Side chains at the interface of a minibinder and acylphosphatase

The starting design is a helical minibinder of 91 residues, set against an acylphosphatase from Pasteurellaceae. None of these binders has been made or tested, so every structure and binding effect is a prediction.

Target sequence: MTKQFFIYGRVQGVGFRYFTWKEAKKLGIKGFVRNRDDGSVEAIAQGSEEQLESFEQWLRLGPVTANVERVIVNAHKEISDEDFSVIRD

Starting binder: MSPEELVREFVRKLVNAKSPKEGEKIIRDFQVKMRAIKDGRIGSRVLDLMKRAAKEKMGLNDDQVLILLEMPEMYEKYAPIIKKHKKLLNQ

Folding the sequences together gives this model.
């Protein structure tokens, strides 16, 4: 199961990508996270339904240093990533 | 309480913490206050003040303070840095 997440709020410059990576590694999720030019964060995550439900719940809260206002969730095609990575820029 | 007072009180308590357990509790109590901040502008101000105070009063860079605020269990790792910096400020 693969999902795309767009995270809106005060979510850049607050450690969001780093803590997203830590949570993804903890859960065993594959994919990536990146900053977008509009100030949002995008994550593509592949895992079990249970793993992705836990990941979504975490993204909606975010690290204490962030303020998450909205998360948009989309279905996404399967990815070939074997790990979870932080995309620079 | 103002962003300035929130940060000043946190830093004062953390710098003077007497044990790892006390330091972690101070951070966990502060997390509750940060979670209560719903205005992004206020949250941004608090974080900016925290980064400056961390450097000036605790000897921590931006990444270290972001980690400390999210992960109170890391206090024990950073406590020696904070205490060494406090000694240097007293010279």
């Amino acid at each position: 199961m693969t999902k795309q997440f767009f995270i809106y709020g005060r979510v850049q410059g607050v450690g969001f990508r780093y803590f997203t990576w830590k949570e993804a590694k903890k859960l065993g999720i594959k994919g990536f996270v990146r900053n977008r030019d509009d100030g949002s964060v995008e994550a593509i995550a592949q895992g079990s339904e249970e793993q992705l439900e836990s990941f979504e719940q975490w993204l909606r809260l975010g690290p204490v240093t962030a303020n998450v206002e909205r998360v948009i969730v989309n279905a996404h095609k399967e990815i070939s990533d074997e790990d979870f990575s932080v995309i620079r820029d | 309480m103002s962003p300035e007072e929130l940060v000043r009180e946190f830093v004062r308590k953390l710098v003077n913490a007497k044990s790892p357990k006390e330091g972690e509790k101070i951070i966990r109590d502060f997390q509750v206050k940060m979670r209560a901040i719903k205005d992004g502008r206020i949250g941004s101000r608090v974080l900016d003040l925290m980064k400056r105070a961390a450097k000036e009063k605790m000897g921590l860079n931006d990444d270290q303070v972001l980690i400390l605020l999210e992960m109170p269990e890391m206090y024990e790792k950073y406590a020696p840095i904070i205490k060494k910096h406090k000694k240097l400020l007293n010279q």

The binder sits mainly over two target loops, G13 to G15 and G62 to T65. From its second helix, Q31, M34 and R35 gather around target V64, and R35 also touches target L61 and hydrogen-bonds to the backbone of target G62 and P63. From the third helix, L47 rests on target V14 and T65, while K51 bonds to the backbone of target G13. The fourth helix and the following loop lay L66, L69, E70 and M71 across a surface running from target V14 and T65 to F19 and K22. Each round alters the best design so far, the incumbent, and is judged against it.

Round 1 combines G43->R and L47->M in the third helix. G43 grazes target R10 and N67, and L47 covers target V14 and T65. The variant ranks worse. R43 bonds to the backbone of target A66, and binder S44 and D48 engage target R10, but M47 leaves target V14 and binder R35 loses its bond to target P63. The added polar contacts may not repay those losses.

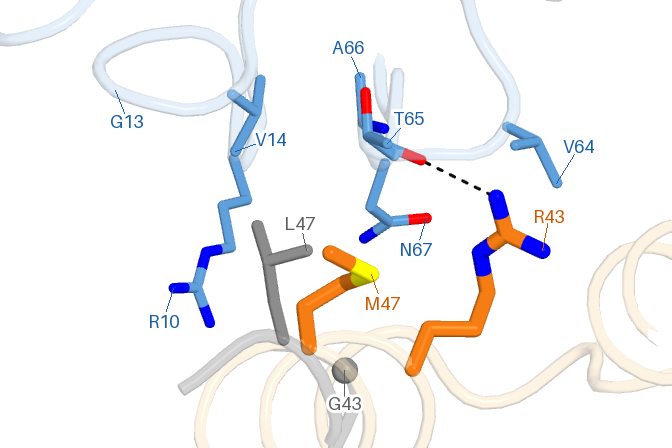
L47->M and G43->R near target R10, V14, T65 and A66, with old side chains gray, new ones orange and target residues blue. In every panel, a dashed line is a polar contact in that particular model; the description keeps to bonds found in a majority of the models.

Round 2 makes G40->P and G43->K, replacing glycines that lightly touch target R10 and N67. This design comes out far behind and cannot be placed reliably on the target. Proline may distort the helix, or lysine may crowd the interface.

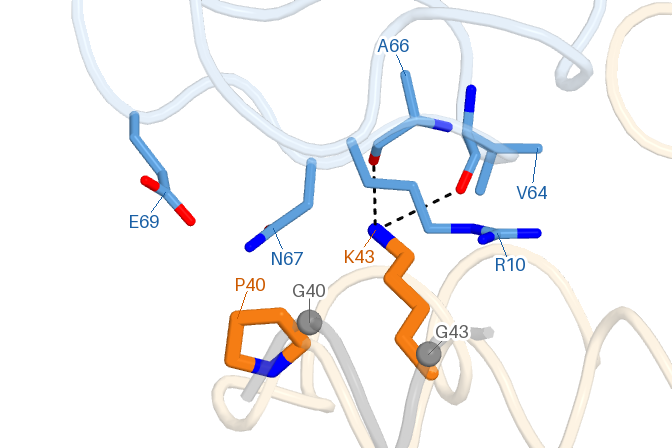
G40->P and G43->K beside target R10, A66 and N67.

Round 3 tries L47->E, at the leucine lying on target V14 and T65. The substitution is predicted to weaken binding greatly. No dependable complex emerges, plausibly because a carboxylate pays dearly for shedding water beside a valine.

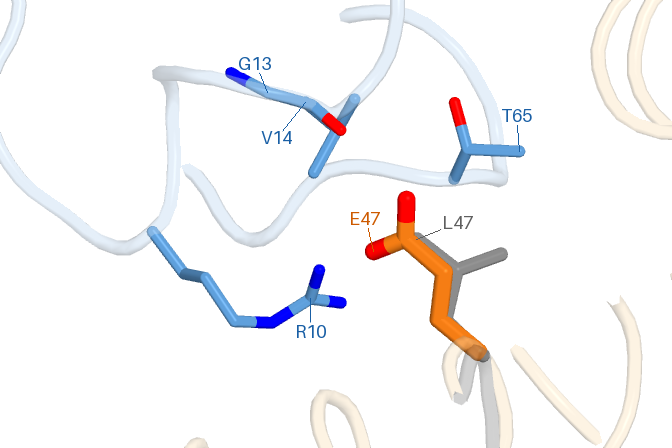
L47->E, laid onto the earlier design's pose, with target V14 and T65.

Round 4 pairs G40->A, near target R10 and N67, with E70->D in the fourth helix. E70 lies against target F19 and P63 and bonds to the backbone of target V64. The pair ranks worse. D70 keeps those interactions and adds a hydrogen bond to target T65, while A40 just brushes target R10, so the contacts do not explain the decline.

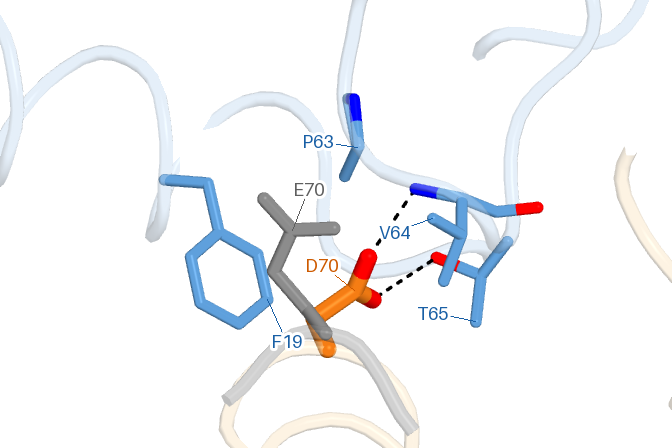
E70->D among target F19, P63, V64 and T65.

In round 5, E70->D accompanies I67->V. The glutamate meets target F19, P63 and V64, and the isoleucine skims target Y18 and F19. The result is expected to be a much weaker binder. Its placement is uncertain, and this round cannot apportion the loss.

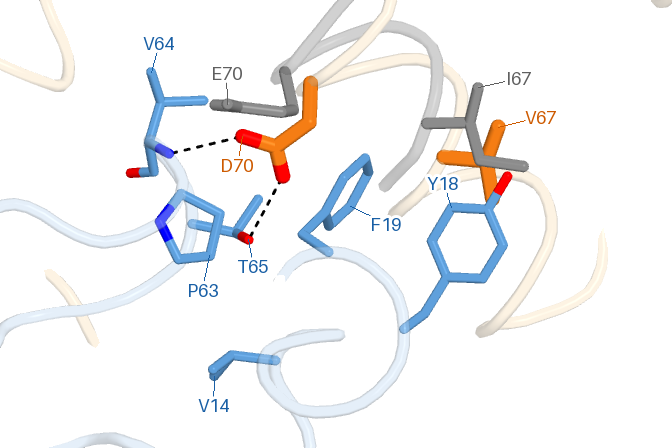
E70->D and I67->V near target Y18, F19 and P63.

Round 6 introduces I37->L, at a loop residue just reaching target N67, and L47->K, over target V14 and T65. The design ranks far worse, with no settled position on the target. As with glutamate, a charge in place of L47 is the likely difficulty.

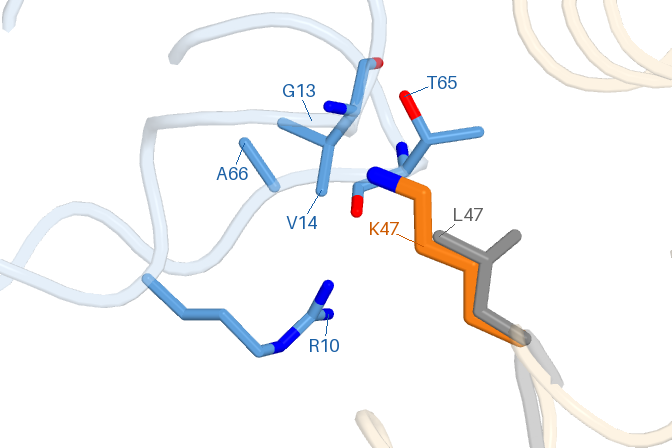
L47->K, superimposed on the earlier design's pose, with target V14 and T65.

Round 7 changes two loop residues, I37->S and M71->D. I37 grazes target N67, and M71 leans on target F19 and K22. The variant comes out behind. S37 has no lasting contact, D71 forms a salt bridge with target K22, and binder R41 bonds to the target backbone from L61 to P63. However, binder Q31 and M34 come away from target V64, which may cost more than the new bonds return.

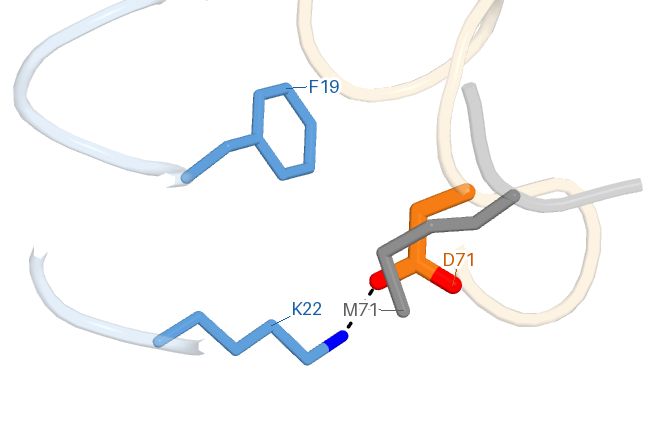
M71->D next to target F19 and K22.

Round 8 makes M34->H and L69->W, whose original side chains touch target V64 and T65, respectively. Predicted binding is much weaker, and no trustworthy arrangement is found. The rings may fit poorly against this loop.

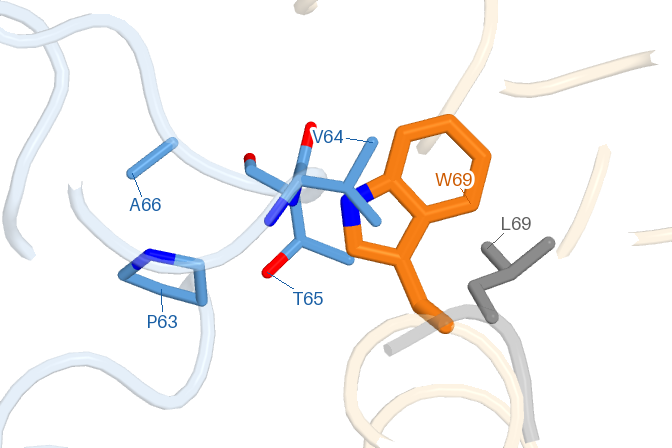
L69->W, overlaid on the earlier design's pose, with target V64 and T65.

Round 9 tests L47->F alone, above target V14 and T65. It ranks far worse and has no reliable binding geometry. Being hydrophobic is apparently not enough here, and leucine's size and branching probably matter too.

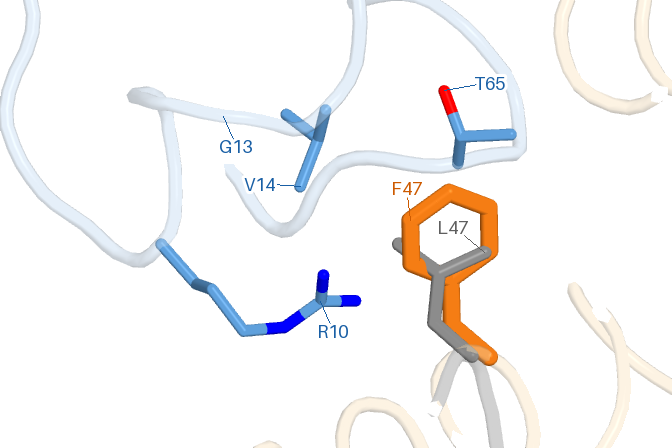
L47->F beside target G13, V14 and T65.

Round 10 brings together S44->W and E70->V. S44, in the third helix, brushes target R10, while E70 contacts target F19, P63 and V64. The prediction is about level, and the incumbent stays. W44 spreads over target R10 and V14, while V70 touches target F19, P63 and T65 but cannot make the bond to V64. A gain may offset a loss, or both changes may be nearly neutral.

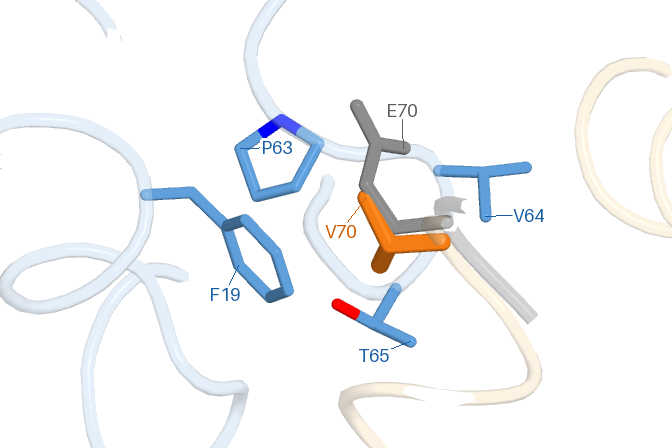
E70->V with target F19, P63 and T65.

Round 11 installs L66->W and M71->W. L66 sits on target V14 and T65, and M71 on target F19 and K22. The design falls far behind in the prediction. It finds no clear seat, perhaps because the large rings hold the surfaces apart.

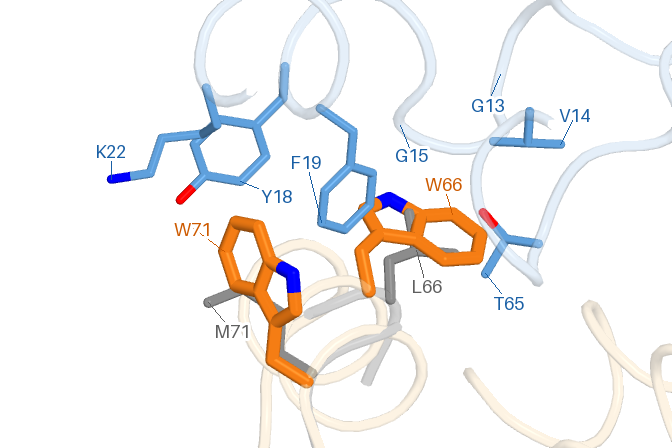
L66->W and M71->W near target V14, F19, K22 and T65.

Round 12 couples G40->K, close to target R10 and N67, with L47->F, over target V14 and T65. A much weaker binder is expected, and its orientation is unresolved. Phenylalanine did as much alone, so little can be learned about the lysine.

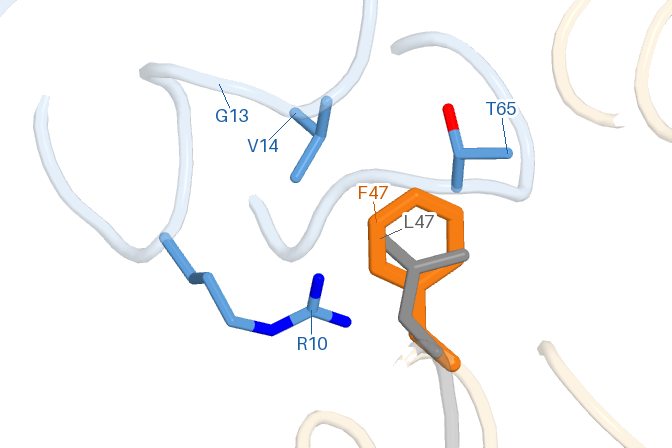
L47->F with target R10, V14 and T65.

Round 13 makes R35->A and E70->Q. Both original residues bond to the target backbone, R35 at G62 and P63, and E70 at V64. The pair ranks far worse and yields no credible complex. Alanine cannot replace arginine's hydrogen bonds, a likely cause, though glutamine's share is unknown.

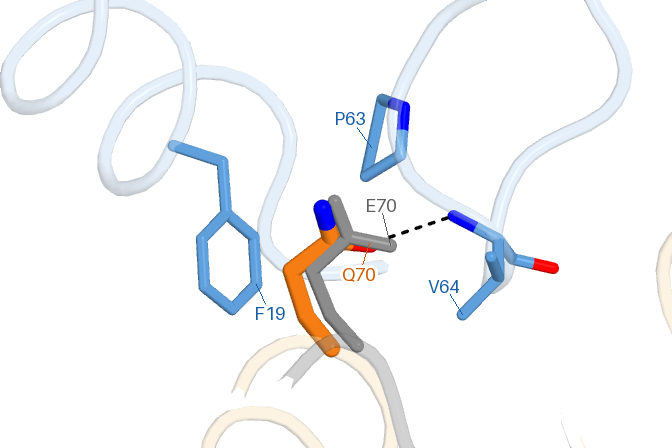
E70->Q near target F19, P63 and V64.

Round 14 isolates E70->D, shortening the side chain that meets target F19, P63 and V64. This is predicted to weaken binding sharply, and the binder's placement becomes uncertain. Aspartate may hold its charge too close to nonpolar groups. Why the loss is milder alongside G40->A is unclear.

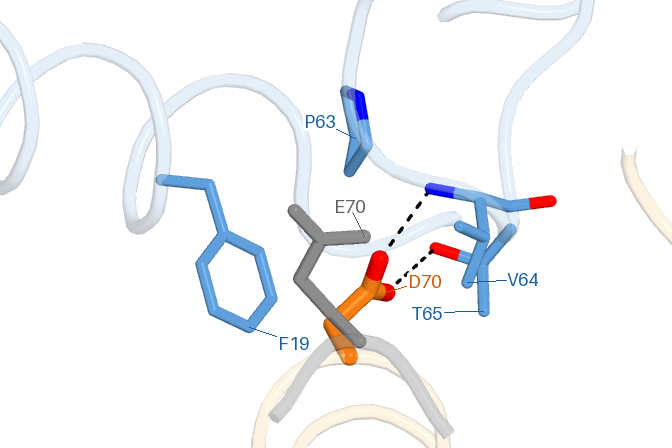
E70->D beside target F19, P63, V64 and T65.

Round 15 combines K51->R and E76->K. K51 bonds to the backbone of target G13, whereas E76, in the fifth helix, has no regular target contact. The variant ranks better and becomes the incumbent, carrying both substitutions forward. R51 makes the same bond and K76 stays off the interface, so the contacts offer no explanation. Arginine's bonding geometry or the more positive overall charge could contribute.

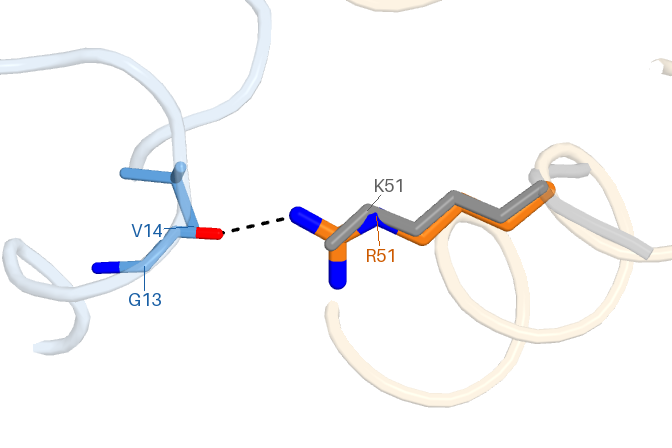
K51->R next to target G13 and V14.

Round 16 tries R35->V and M71->E. R35 grips the target from L61 to V64, and M71 rests on target F19 and K22. The design comes out far behind. E71 stays on target F19 and forms a salt bridge with K22, but V35 hardly reaches target V64. The bridge seems a poor exchange for arginine's backbone bonds.

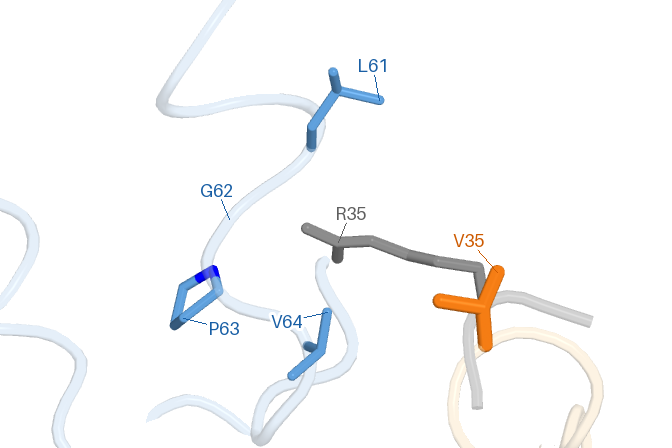
R35->V along target L61, G62, P63 and V64.

Round 17 applies R35->E and L47->F, at the arginine bonded to target G62 and P63 and the leucine on target V14 and T65. It ranks far worse, without a dependable fit. Phenylalanine is already unfavorable alone, and glutamate probably adds to the trouble because it cannot donate hydrogen bonds to backbone carbonyls.

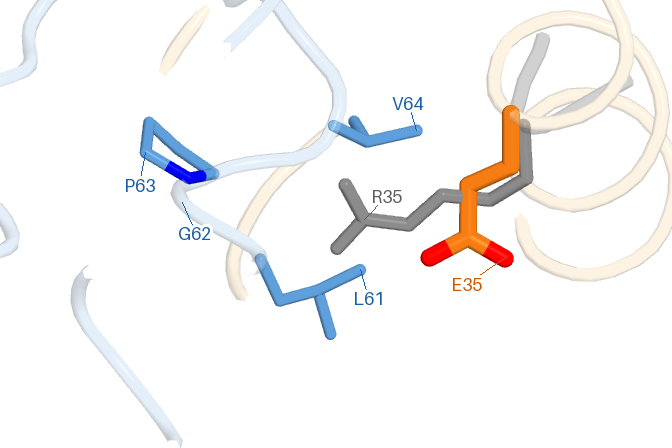
R35->E, laid onto the earlier design's pose, with target L61 through V64.

Round 18 makes P20->V and M34->L in the second helix. P20 has no persistent contact with the target, and M34 lies against target V64. The pair is predicted to strengthen binding, and both substitutions join the incumbent. L34 still touches target V64, and V20 remains off the interface. Leucine may fit with less loss of flexibility, or valine may affect the fold, but the two are not tested apart.

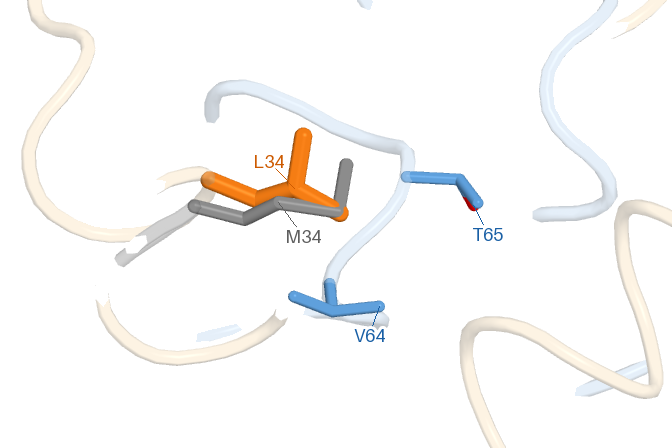
M34->L beside target V64 and T65.

Round 19 tests E70->N, at the glutamate that rests on target F19 and P63 and bonds to the backbone of target V64. The variant comes out ahead and is kept. N70 preserves those interactions and adds a hydrogen bond to target T65, while the backbone of binder G40 bonds to target R10. Aspartate also bonded to target T65 in round 4, so that bond alone is unlikely to explain the gain. Asparagine probably benefits from making it without burying a charge.

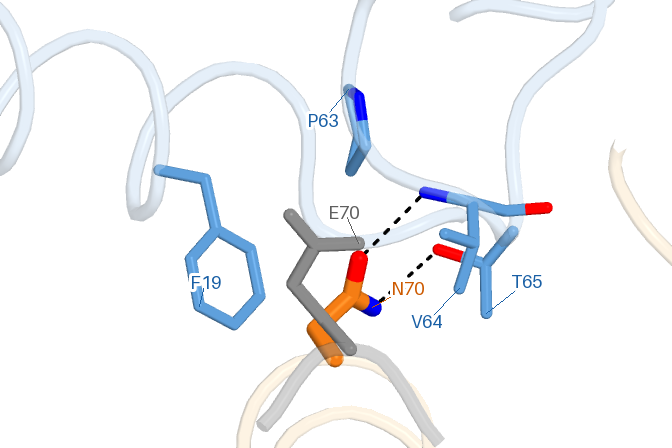
E70->N among target F19, P63, V64 and T65.

This last incumbent is the best design overall. It carries P20->V, M34->L, K51->R, E70->N and E76->K, ranks far better than the start, and has a confidently predicted interface.

Final binder: MSPEELVREFVRKLVNAKSVKEGEKIIRDFQVKLRAIKDGRIGSRVLDLMRRAAKEKMGLNDDQVLILLNMPEMYKKYAPIIKKHKKLLNQ

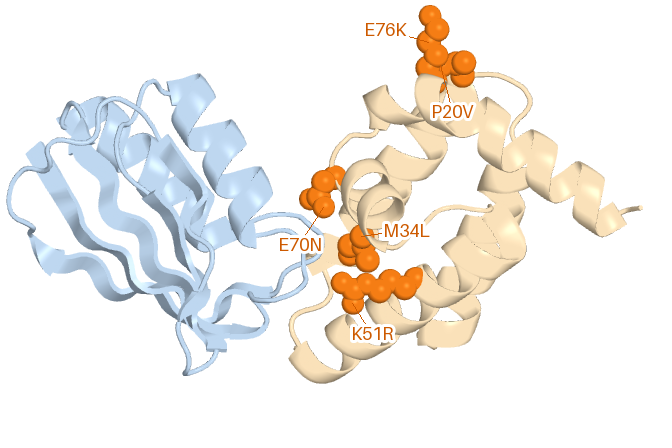
The whole final complex, with the target pale blue, the binder pale orange and side chains that differ from the start as orange spheres.

The predictions favor a binder that hydrogen-bonds to the target's exposed backbone and places moderately sized aliphatic groups around those bonds. In the final model, binder R35 bonds to target L61, G62 and P63, and binder R51 to target G13. At binder position 70, the short, neutral amide of asparagine is preferred, bonding to target V64 and T65 while lying against F19 and P63. Binder L47 and L66 cover target V14, L66 and L69 meet target T65, Q31 and L34 flank target V64, and M71 rests on target F19 and K22. The support for L34 and R51 is less direct than for N70, since each arrived with a second substitution.

The predictions disfavor charge, an aromatic ring or, less certainly, methionine at binder position 47, as well as aspartate at 70. Every design that replaces R35 ranks far worse, as do those with tryptophan at 66, 69 or 71, although these changes always came in pairs. A new salt bridge to target R10 or K22 does not appear worth loosening the binder's hold on the loops around target V14 and V64.